Engineer: What is the target, and where does the binder sit?

Analyst: It is a MerR family transcriptional regulator from Alphaproteobacteria, possibly just one domain. The site is largely helical, mixing hydrophobic and charged side chains. All structures and outcomes here come from prediction, not measurement.

Engineer: The target sequence is: MADDNKTYTEEEILAELRLVTRSQLSIWIREGMVRPQMQAGQPLFDEMDRTRIELISTLCHDFEVNDDALCVFLNYLDQVHTLRRDMTRLMRAIDQQPGAIRQAILDHWENS

The starting binder, a nanobody, is: EVQLVESGGGLVQAGGSLRLSCVASGIIFLSLVMAWYRQPPGNERDWVATILDGITKYADSVKGRFTVSRDNAKNTLYLQMNSLEPEDTATYYCWDTYDSIWGQGTLVTVSS

Predicted structure:
């Protein structure tokens, strides 16, 4: 991606992500589902924040997860994602070890 | 180091079928939220379908003709495209919504 790490104001987010209302975005920030930087009391969103808002909007509007369940569901989705990423990193680290070390790890794994 | 590689595009006559594949490398699990987008020549990128684990949603223009699926054992996302129309001509991209990663795209051309 050849992006320049652009930041977005709240108005720019709402203009680009038309299914997202101001009140929804305020709720998502208050509940910690989106954590933008605060500058002079105003939120500034980076590309990761924009992608996060788009994900939340997908859950809310495309999959019709209601607002009351949205935060809980997103927290579990984040936990599963983190676990999968951590497991991938661990398996890659193990694969990069000498074969004797890798085998010893696998043997202990299977006997635990 | 995660990469997404699409394949399966080509030239097909209207009414025909194609199956696209998106193989993820550098990770042992596909992200839980994956999507297909397409970019018709000279136009903006359009959403096609999203899959959240096993639950799917489709754009109205492709509903009933396209099916998205995933094979976690092969780290592969699929798009089965049936009853193709010339308006389906586009470069198709897979998208990892959680990690903001695009594939390189595969061209589908549907001739009348």
């Amino acid at each position: 991606m050849a992006d320049d790490n652009k930041t977005y104001t709240e108005e720019e987010i709402l203009a680009e992500l038309r299914l997202v209302t101001r009140s929804q975005l305020s709720i998502w920030i208050r509940e910690g589902m989106v954590r933008p930087q605060m500058q002079a009391g105003q939120p500034l969103f980076d590309e990761m924040d924009r992608t996060r808002i788009e994900l939340i909007s997908t859950l809310c509007h495309d999959f019709e997860v209601n607002d009351d369940a949205l935060c809980v569901f997103l927290n579990y989705l984040d936990q599963v994602h983190t676990l999968r990423r951590d497991m991938t990193r661990l398996m890659r680290a193990i694969d990069q070890q000498p074969g004797a070390i890798r085998q010893a790890i696998l043997d202990h794994w299977e006997n635990s | 180091e995660v990469q997404l590689v699409e394949s399966g595009g080509g030239l097909v006559q209207a009414g025909g079928s194609l199956r696209l594949s998106c193989v993820a490398s550098g990770i042992i699990f596909l992200s839980l939220v994956m999507a297909w987008y397409r970019q018709p020549p000279g136009n903006e990128r359009d959403w096609v379908a999203t899959i959240l684990d096993g639950i799917t949603k489709y754009a109205d223009s492709v509903k009933g003709r396209f099916t998205v699926s995933r094979d976690n054992a092969k780290n592969t996302l699929y798009l089965q495209m049936n009853s193709l129309e010339p308006e389906d001509t586009a470069t198709y991209y897979c998208w990892d919504t959680y990690d903001s990663i695009w594939g390189q795209g595969t061209l589908v051309t549907v001739s009348s």

Numbering runs sequentially along each chain, without an antibody scheme. The first step is Gly26Ile, in CDR1.

Analyst: Predicted binding is stronger, so this becomes the template, the best design so far. Glycine's backbone hydrogen bonds to target Arg92, whereas isoleucine only brushes target Thr88. Binder Ile28 also loses its packing and backbone hydrogen bond with Thr88, so the contacts don't explain the gain.

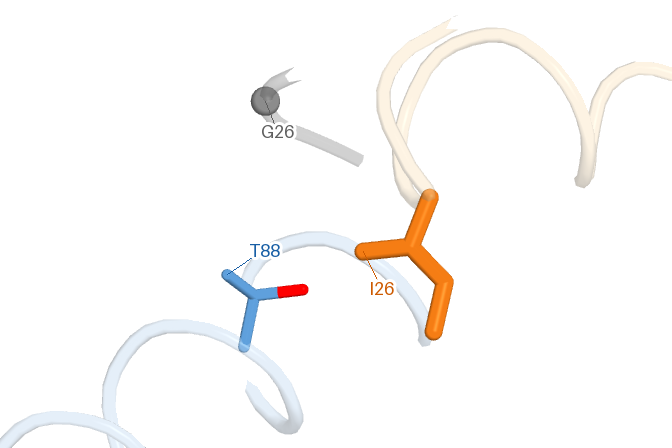
Gly26Ile near target Thr88, with the old binder laid onto the new pose, the old side chain gray, the new one orange and target residues blue. Here and below, any dashes link polar atoms that lie close in one sampled model; a bond that most other predictions lack is treated as absent in the text.

Engineer: What about Leu30Phe + Leu32Phe, also in CDR1?

Analyst: That is expected to hurt, and the template stays. Leu30 grazes target Arg84 and Leu32 rests on target Leu77, but the variant has no reliable placement. The rings may be too bulky, though either could be responsible.

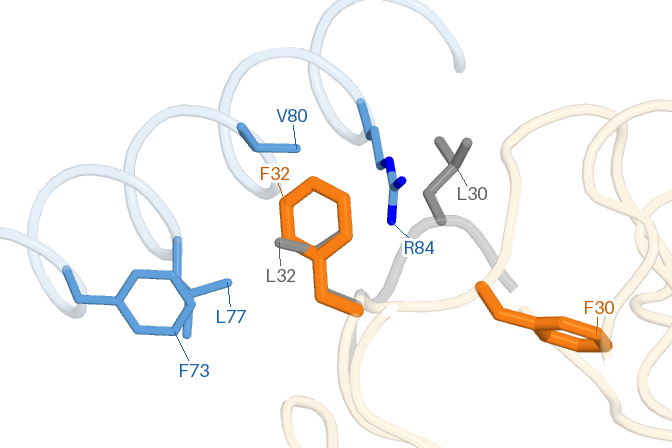
Leu30Phe + Leu32Phe with target Phe73, Leu77, Val80 and Arg84.

Engineer: And Leu32Ile alone?

Analyst: Computed binding is about level, so Leu32 stays. Isoleucine lies against target Leu77 just as leucine does, suggesting that either aliphatic shape suits this spot.

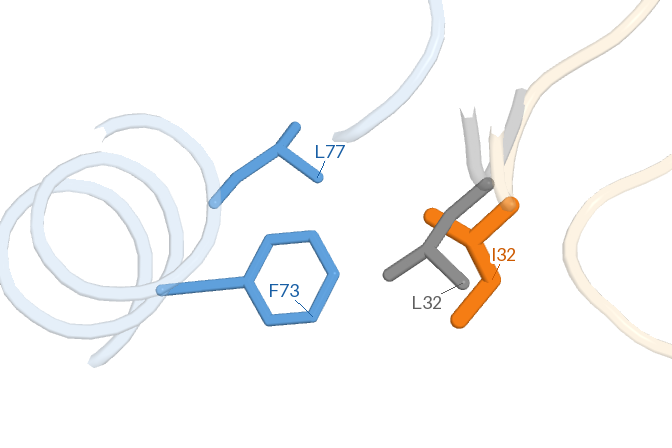
Leu32Ile with target Phe73 and Leu77.

Engineer: How does Val33Asn fare, at the end of CDR1?

Analyst: It is a much poorer predicted binder and is dropped. Valine only lightly touches target Leu55 and Thr58, yet with asparagine the pose becomes uncertain. A polar amide may be costly to bury beside that leucine, or valine may support the binder's own structure.

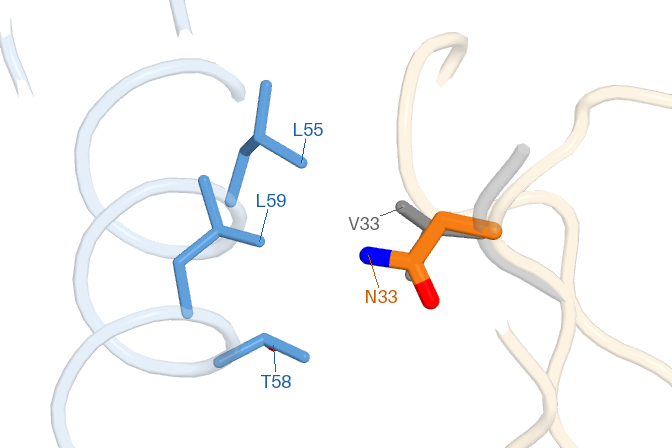
Val33Asn laid onto the earlier design's pose, with target Leu55, Thr58 and Leu59.

Engineer: Next is Ile27Val, in CDR1.

Analyst: Predicted binding hardly moves, and Ile27 is kept. Isoleucine leans on target Arg84, while the shorter valine just reaches target Thr88. Binder Asp99 also loses a salt bridge to Arg84, so neither Arg84 contact appears essential.

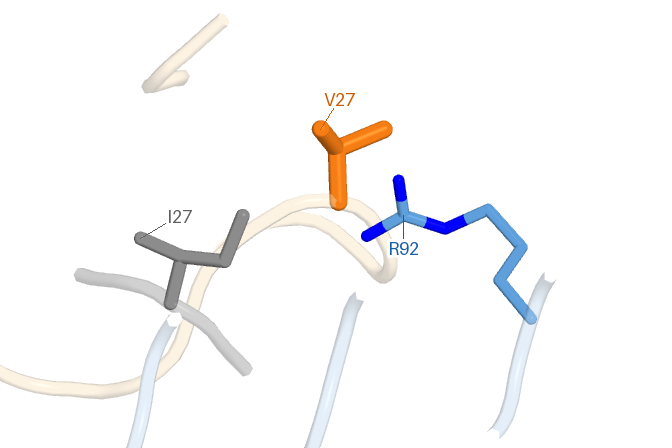
Ile27Val with target Arg92, the old binder laid onto the new pose.

Engineer: What does Leu30Glu do?

Analyst: It is expected to reduce affinity, so we keep leucine. Glutamate could pair with target Arg84, but it only skims it, as leucine does. Binder Leu32 gains packing on target Val80 and Arg84, while Asp99 loses its salt bridge. That bridge also disappears harmlessly with Ile27Val, so the cause is unclear.

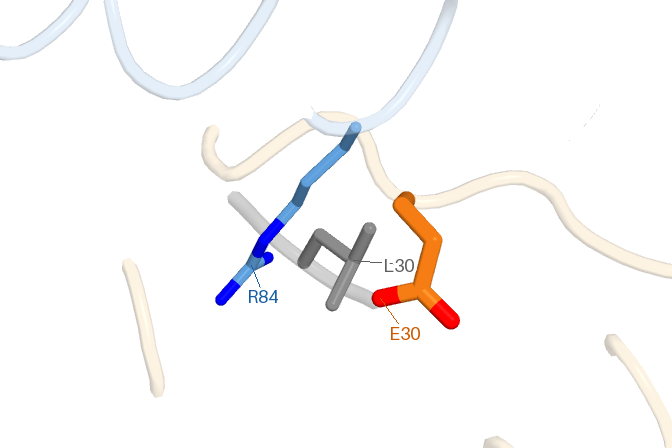
Leu30Glu with target Arg84.

Engineer: Back at position 26, what about Ile26Phe?

Analyst: It is an equivalent predicted binder, and Ile26 remains. Isoleucine brushes target Thr88, and the ring brushes both Thr88 and Arg92. Such glancing contact probably buries little extra surface.

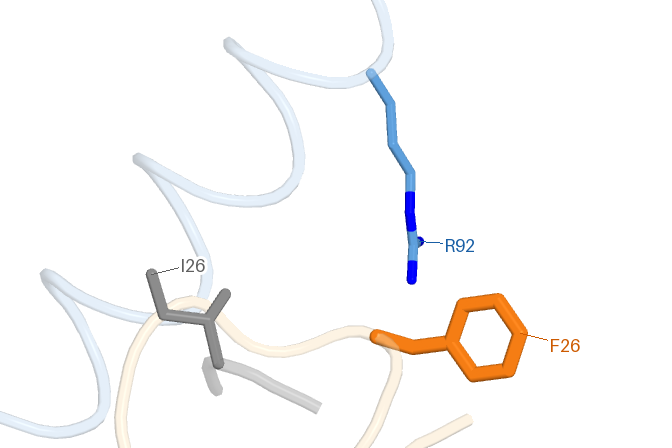
Ile26Phe with target Arg92.

Engineer: In CDR2, the step is Lys57Tyr.

Analyst: Computed binding goes down sharply, and the change is discarded. Lysine lies against target Phe63, near the acidic Asp62, whereas the tyrosine variant finds no dependable pose. A flexible chain with a positive tip plausibly suits that aromatic and acidic pair better than a rigid, neutral ring.

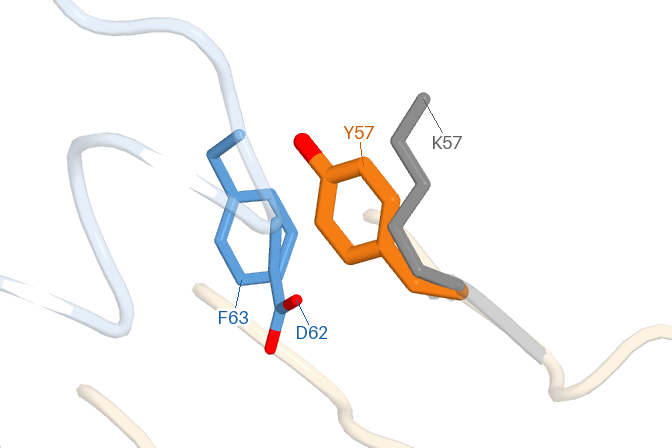
Lys57Tyr laid onto the earlier design's pose, with target Asp62 and Phe63.

Engineer: And Thr97Ile, in CDR3?

Analyst: This is expected to enhance affinity, and it joins Ile26 in the template. Both residues press on target Leu55. Isoleucine keeps threonine's branched shape but replaces the hydroxyl with hydrocarbon, probably a better match for a leucine.

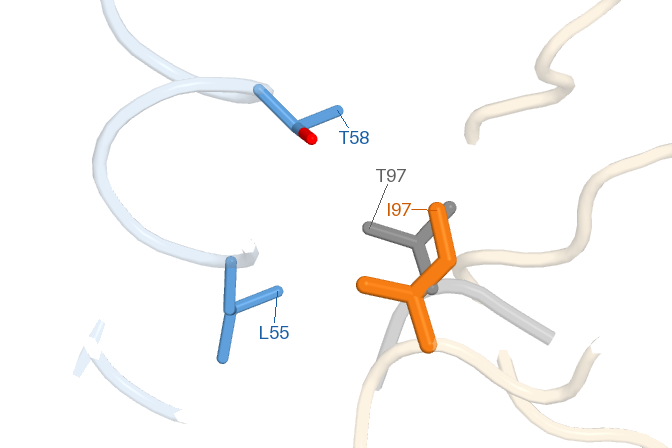
Thr97Ile with target Leu55 and Thr58.

Engineer: Now Ile27Glu + Leu52Phe, spanning CDR1 and CDR2.

Analyst: Predicted binding is weaker, so neither is carried forward. Where Ile27 grazes target Thr88, glutamate also grazes Arg85 and Arg92, without a salt bridge. Phe52 keeps leucine's packing on target Phe63 and Phe73 and adds Leu59, while binder Leu30 gains a backbone hydrogen bond to target Arg84. These added contacts don't explain the decline, and neither change can be singled out.

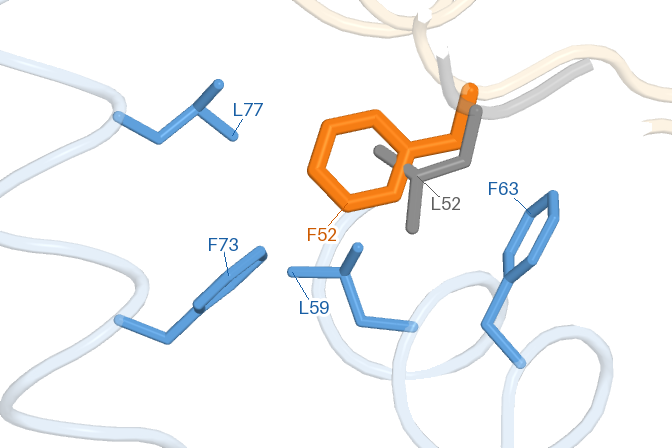
Leu52Phe with target Leu59, Phe63, Phe73 and Leu77.

Engineer: What about Leu52Ala by itself?

Analyst: That is expected to hurt badly, and Leu52 stays. Leucine nestles against target Phe63 and Phe73, and with alanine the binder has no well-defined placement. A methyl group is probably too small to fill this hydrophobic patch.

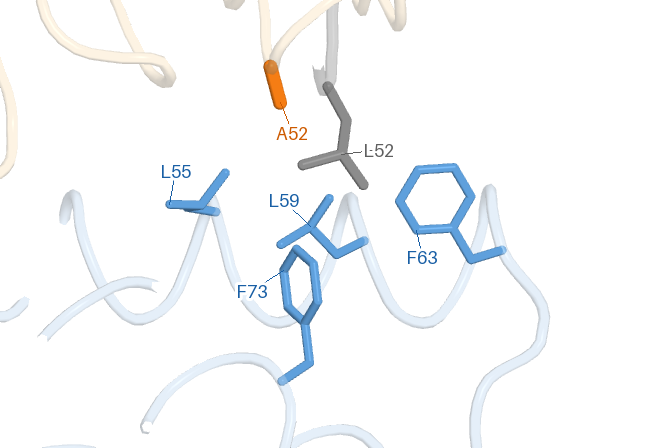
Leu52Ala with target Leu55, Leu59, Phe63 and Phe73.

Engineer: How about Lys57His + Asp99Lys, in CDR2 and CDR3?

Analyst: The variant is a far poorer predicted binder, with an uncertain pose, and is set aside. In the template, Lys57 lies along target Asp62 and Phe63, while Asp99 has no consistent partner. Losing lysine could be costly, as Lys57Tyr suggests, but Lys99 may also be unwelcome near the target's arginines.

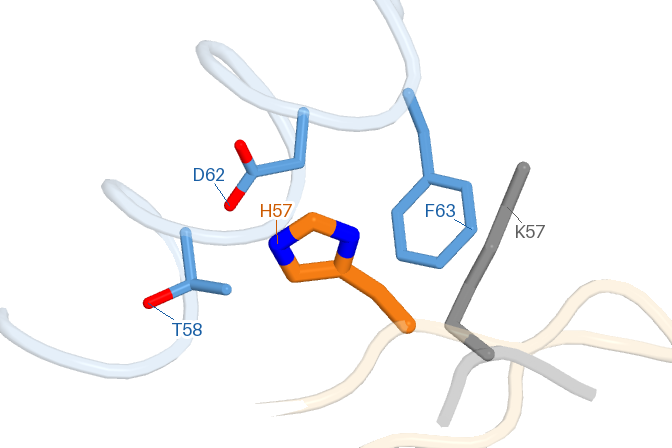
Lys57His with target Thr58, Asp62 and Phe63.

Engineer: In the same loops, take Leu52Tyr + Ser100Trp.

Analyst: Computed binding goes down steeply, leaving the template as it is. Leu52 sits on target Phe63 and Phe73, and Ser100 touches and hydrogen bonds to target Thr51. The variant cannot be placed reliably. Tyrosine may push a hydroxyl into a greasy patch, or tryptophan may crowd Thr51.

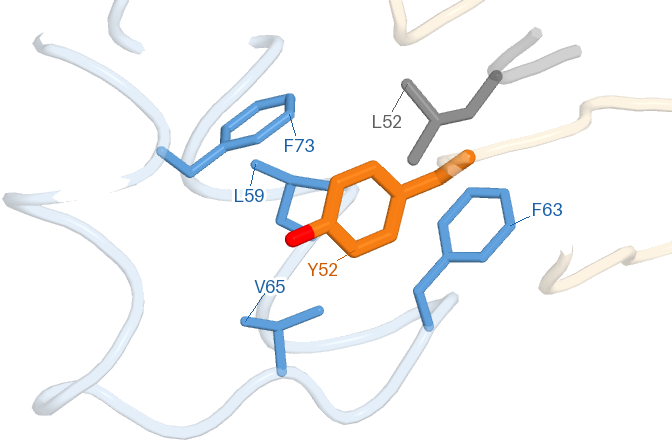
Leu52Tyr with target Leu59, Phe63, Val65 and Phe73.

Engineer: What happens with Phe29Glu + Tyr98Thr, in CDR1 and CDR3?

Analyst: Predicted binding is much weaker, so both aromatics stay. Phe29 rests on target Arg84. Tyr98 spans target Leu55, Leu77, Asp78 and His81, and hydrogen bonds to Asp78. Without them no convincing pose emerges. Threonine is probably too short to cover that surface, though losing Phe29 may matter too.

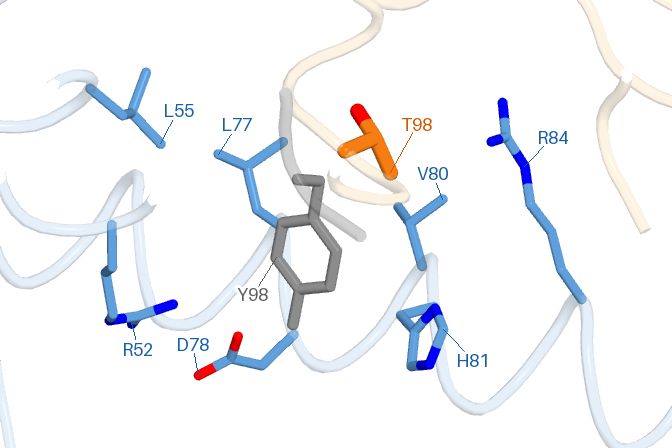
Tyr98Thr with target Arg52, Leu55, Leu77, Asp78, Val80, His81 and Arg84.

Engineer: And Tyr98Leu + Asp99Glu?

Analyst: This is expected to reduce affinity greatly and is not adopted. The pose is again unreliable. Leucine is hydrophobic, but lacks tyrosine's broad ring and a hydroxyl for target Asp78. Since Asp99 has no lasting contact and glutamate keeps its charge, losing tyrosine is the likelier cause, though it isn't isolated.

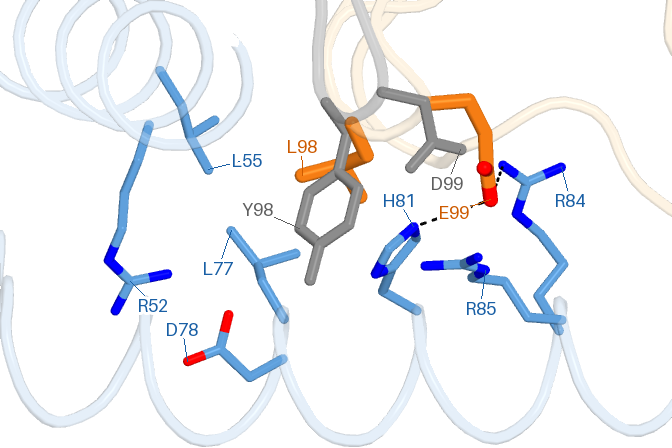
Tyr98Leu + Asp99Glu with target Arg52, Leu55, Leu77, Asp78, His81, Arg84 and Arg85.

Engineer: Next comes Ile28Val + Ser100Gly, in CDR1 and CDR3.

Analyst: Computed binding goes up, and both enter the template. Ile28 has no stable contact, while valine settles against target Thr88. Glycine gives up serine's hydrogen bond to target Thr51 and only skims it, so that bond seems dispensable. Better seating of CDR1 or a freer CDR3 backbone could account for the gain.

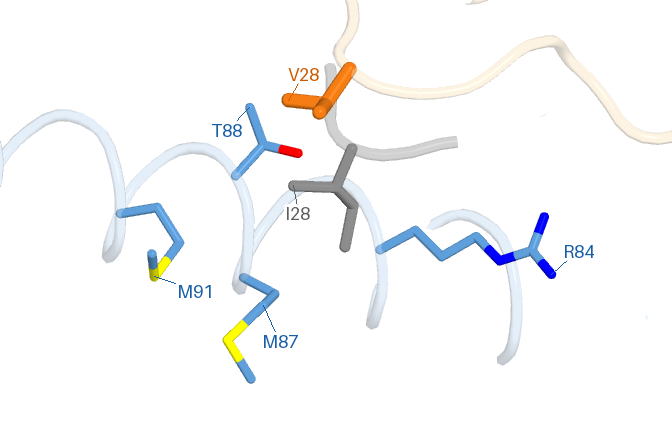
Ile28Val with target Arg84, Met87, Thr88 and Met91.

Engineer: What does Ile26Trp do?

Analyst: Predicted binding is essentially unchanged, so isoleucine stays. In this template it grazes target Arg92, and tryptophan hydrogen bonds to Arg92 through its backbone. That bond needs no ring, which fits the lack of benefit from phenylalanine too.

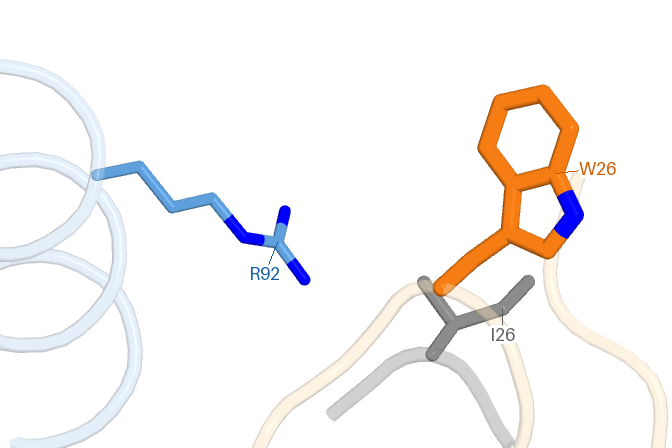
Ile26Trp with target Arg92.

Engineer: And Ser31Pro + Trp95His, in CDR1 and CDR3?

Analyst: The pair is expected to help and is carried forward. Histidine keeps tryptophan's packing on target Glu54 and adds a hydrogen bond, which suits a carboxylate. Ser31 brushes target His81, whereas proline brushes Arg84 and may stiffen the loop. Binder Val28 gains packing on target Met91, Phe29 gains Met87, and the Leu30 backbone hydrogen bonds to Arg84. Binder Val33 loses contact with target Leu77, and Lys57 with Phe63. The credit cannot be divided between the changes.

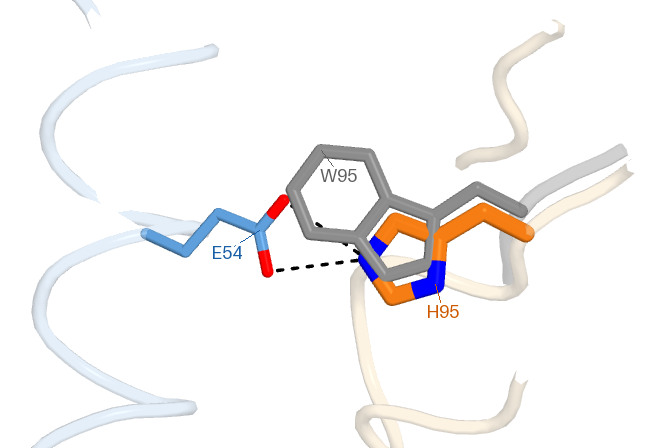
Trp95His with target Glu54.

Engineer: Which design is best overall?

Analyst: The one with Gly26Ile + Ile28Val + Ser31Pro + Trp95His + Thr97Ile + Ser100Gly. It is a far better predicted binder than the start, with a confidently modelled interface.

Its sequence is: EVQLVESGGGLVQAGGSLRLSCVASIIVFLPLVMAWYRQPPGNERDWVATILDGITKYADSVKGRFTVSRDNAKNTLYLQMNSLEPEDTATYYCHDIYDGIWGQGTLVTVSS

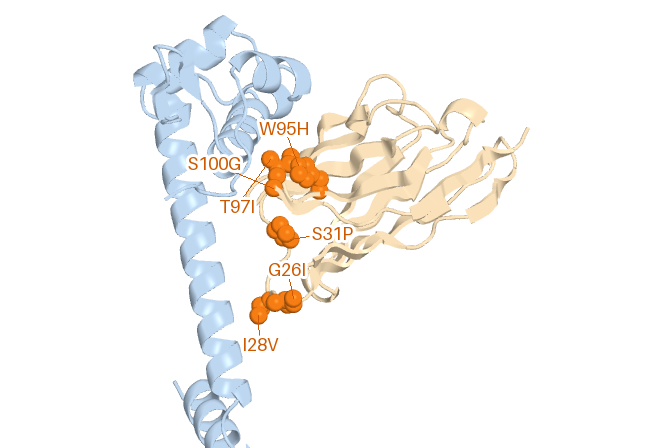
The final complex, with the target pale blue, the binder pale orange and side chains that differ from the start as orange spheres.

Engineer: So what does this target want from a binder?

Analyst: The predictions favor well-fitted hydrophobic side chains with polar partners alongside. In CDR2, that means binder Leu52 against target Phe63 and Phe73, and a flexible, positive Lys57 beside target Asp62. In CDR3, they favor Ile97 on target Leu55, and Tyr98 reaching across the target's leucines to hydrogen bond with Asp78. His95 offers target Glu54 a hydrogen bond, though its benefit appears only together with Pro31.

In CDR1, they favor nonpolar residues: Val33 on target Leu55, leucine or isoleucine at 32, and Val28 and Phe29 along the target helix from Arg84 to Met91. Binder position 26 does better with isoleucine than glycine, and rings add nothing further.

They argue against shrinking binder Leu52, putting asparagine at 33 or tyrosine at 57, and adding glutamate at 30 merely because an arginine is near. With less certainty, since these come only in pairs, they also disfavor replacing Tyr98 or putting rings at 30, 32, 52 and 100.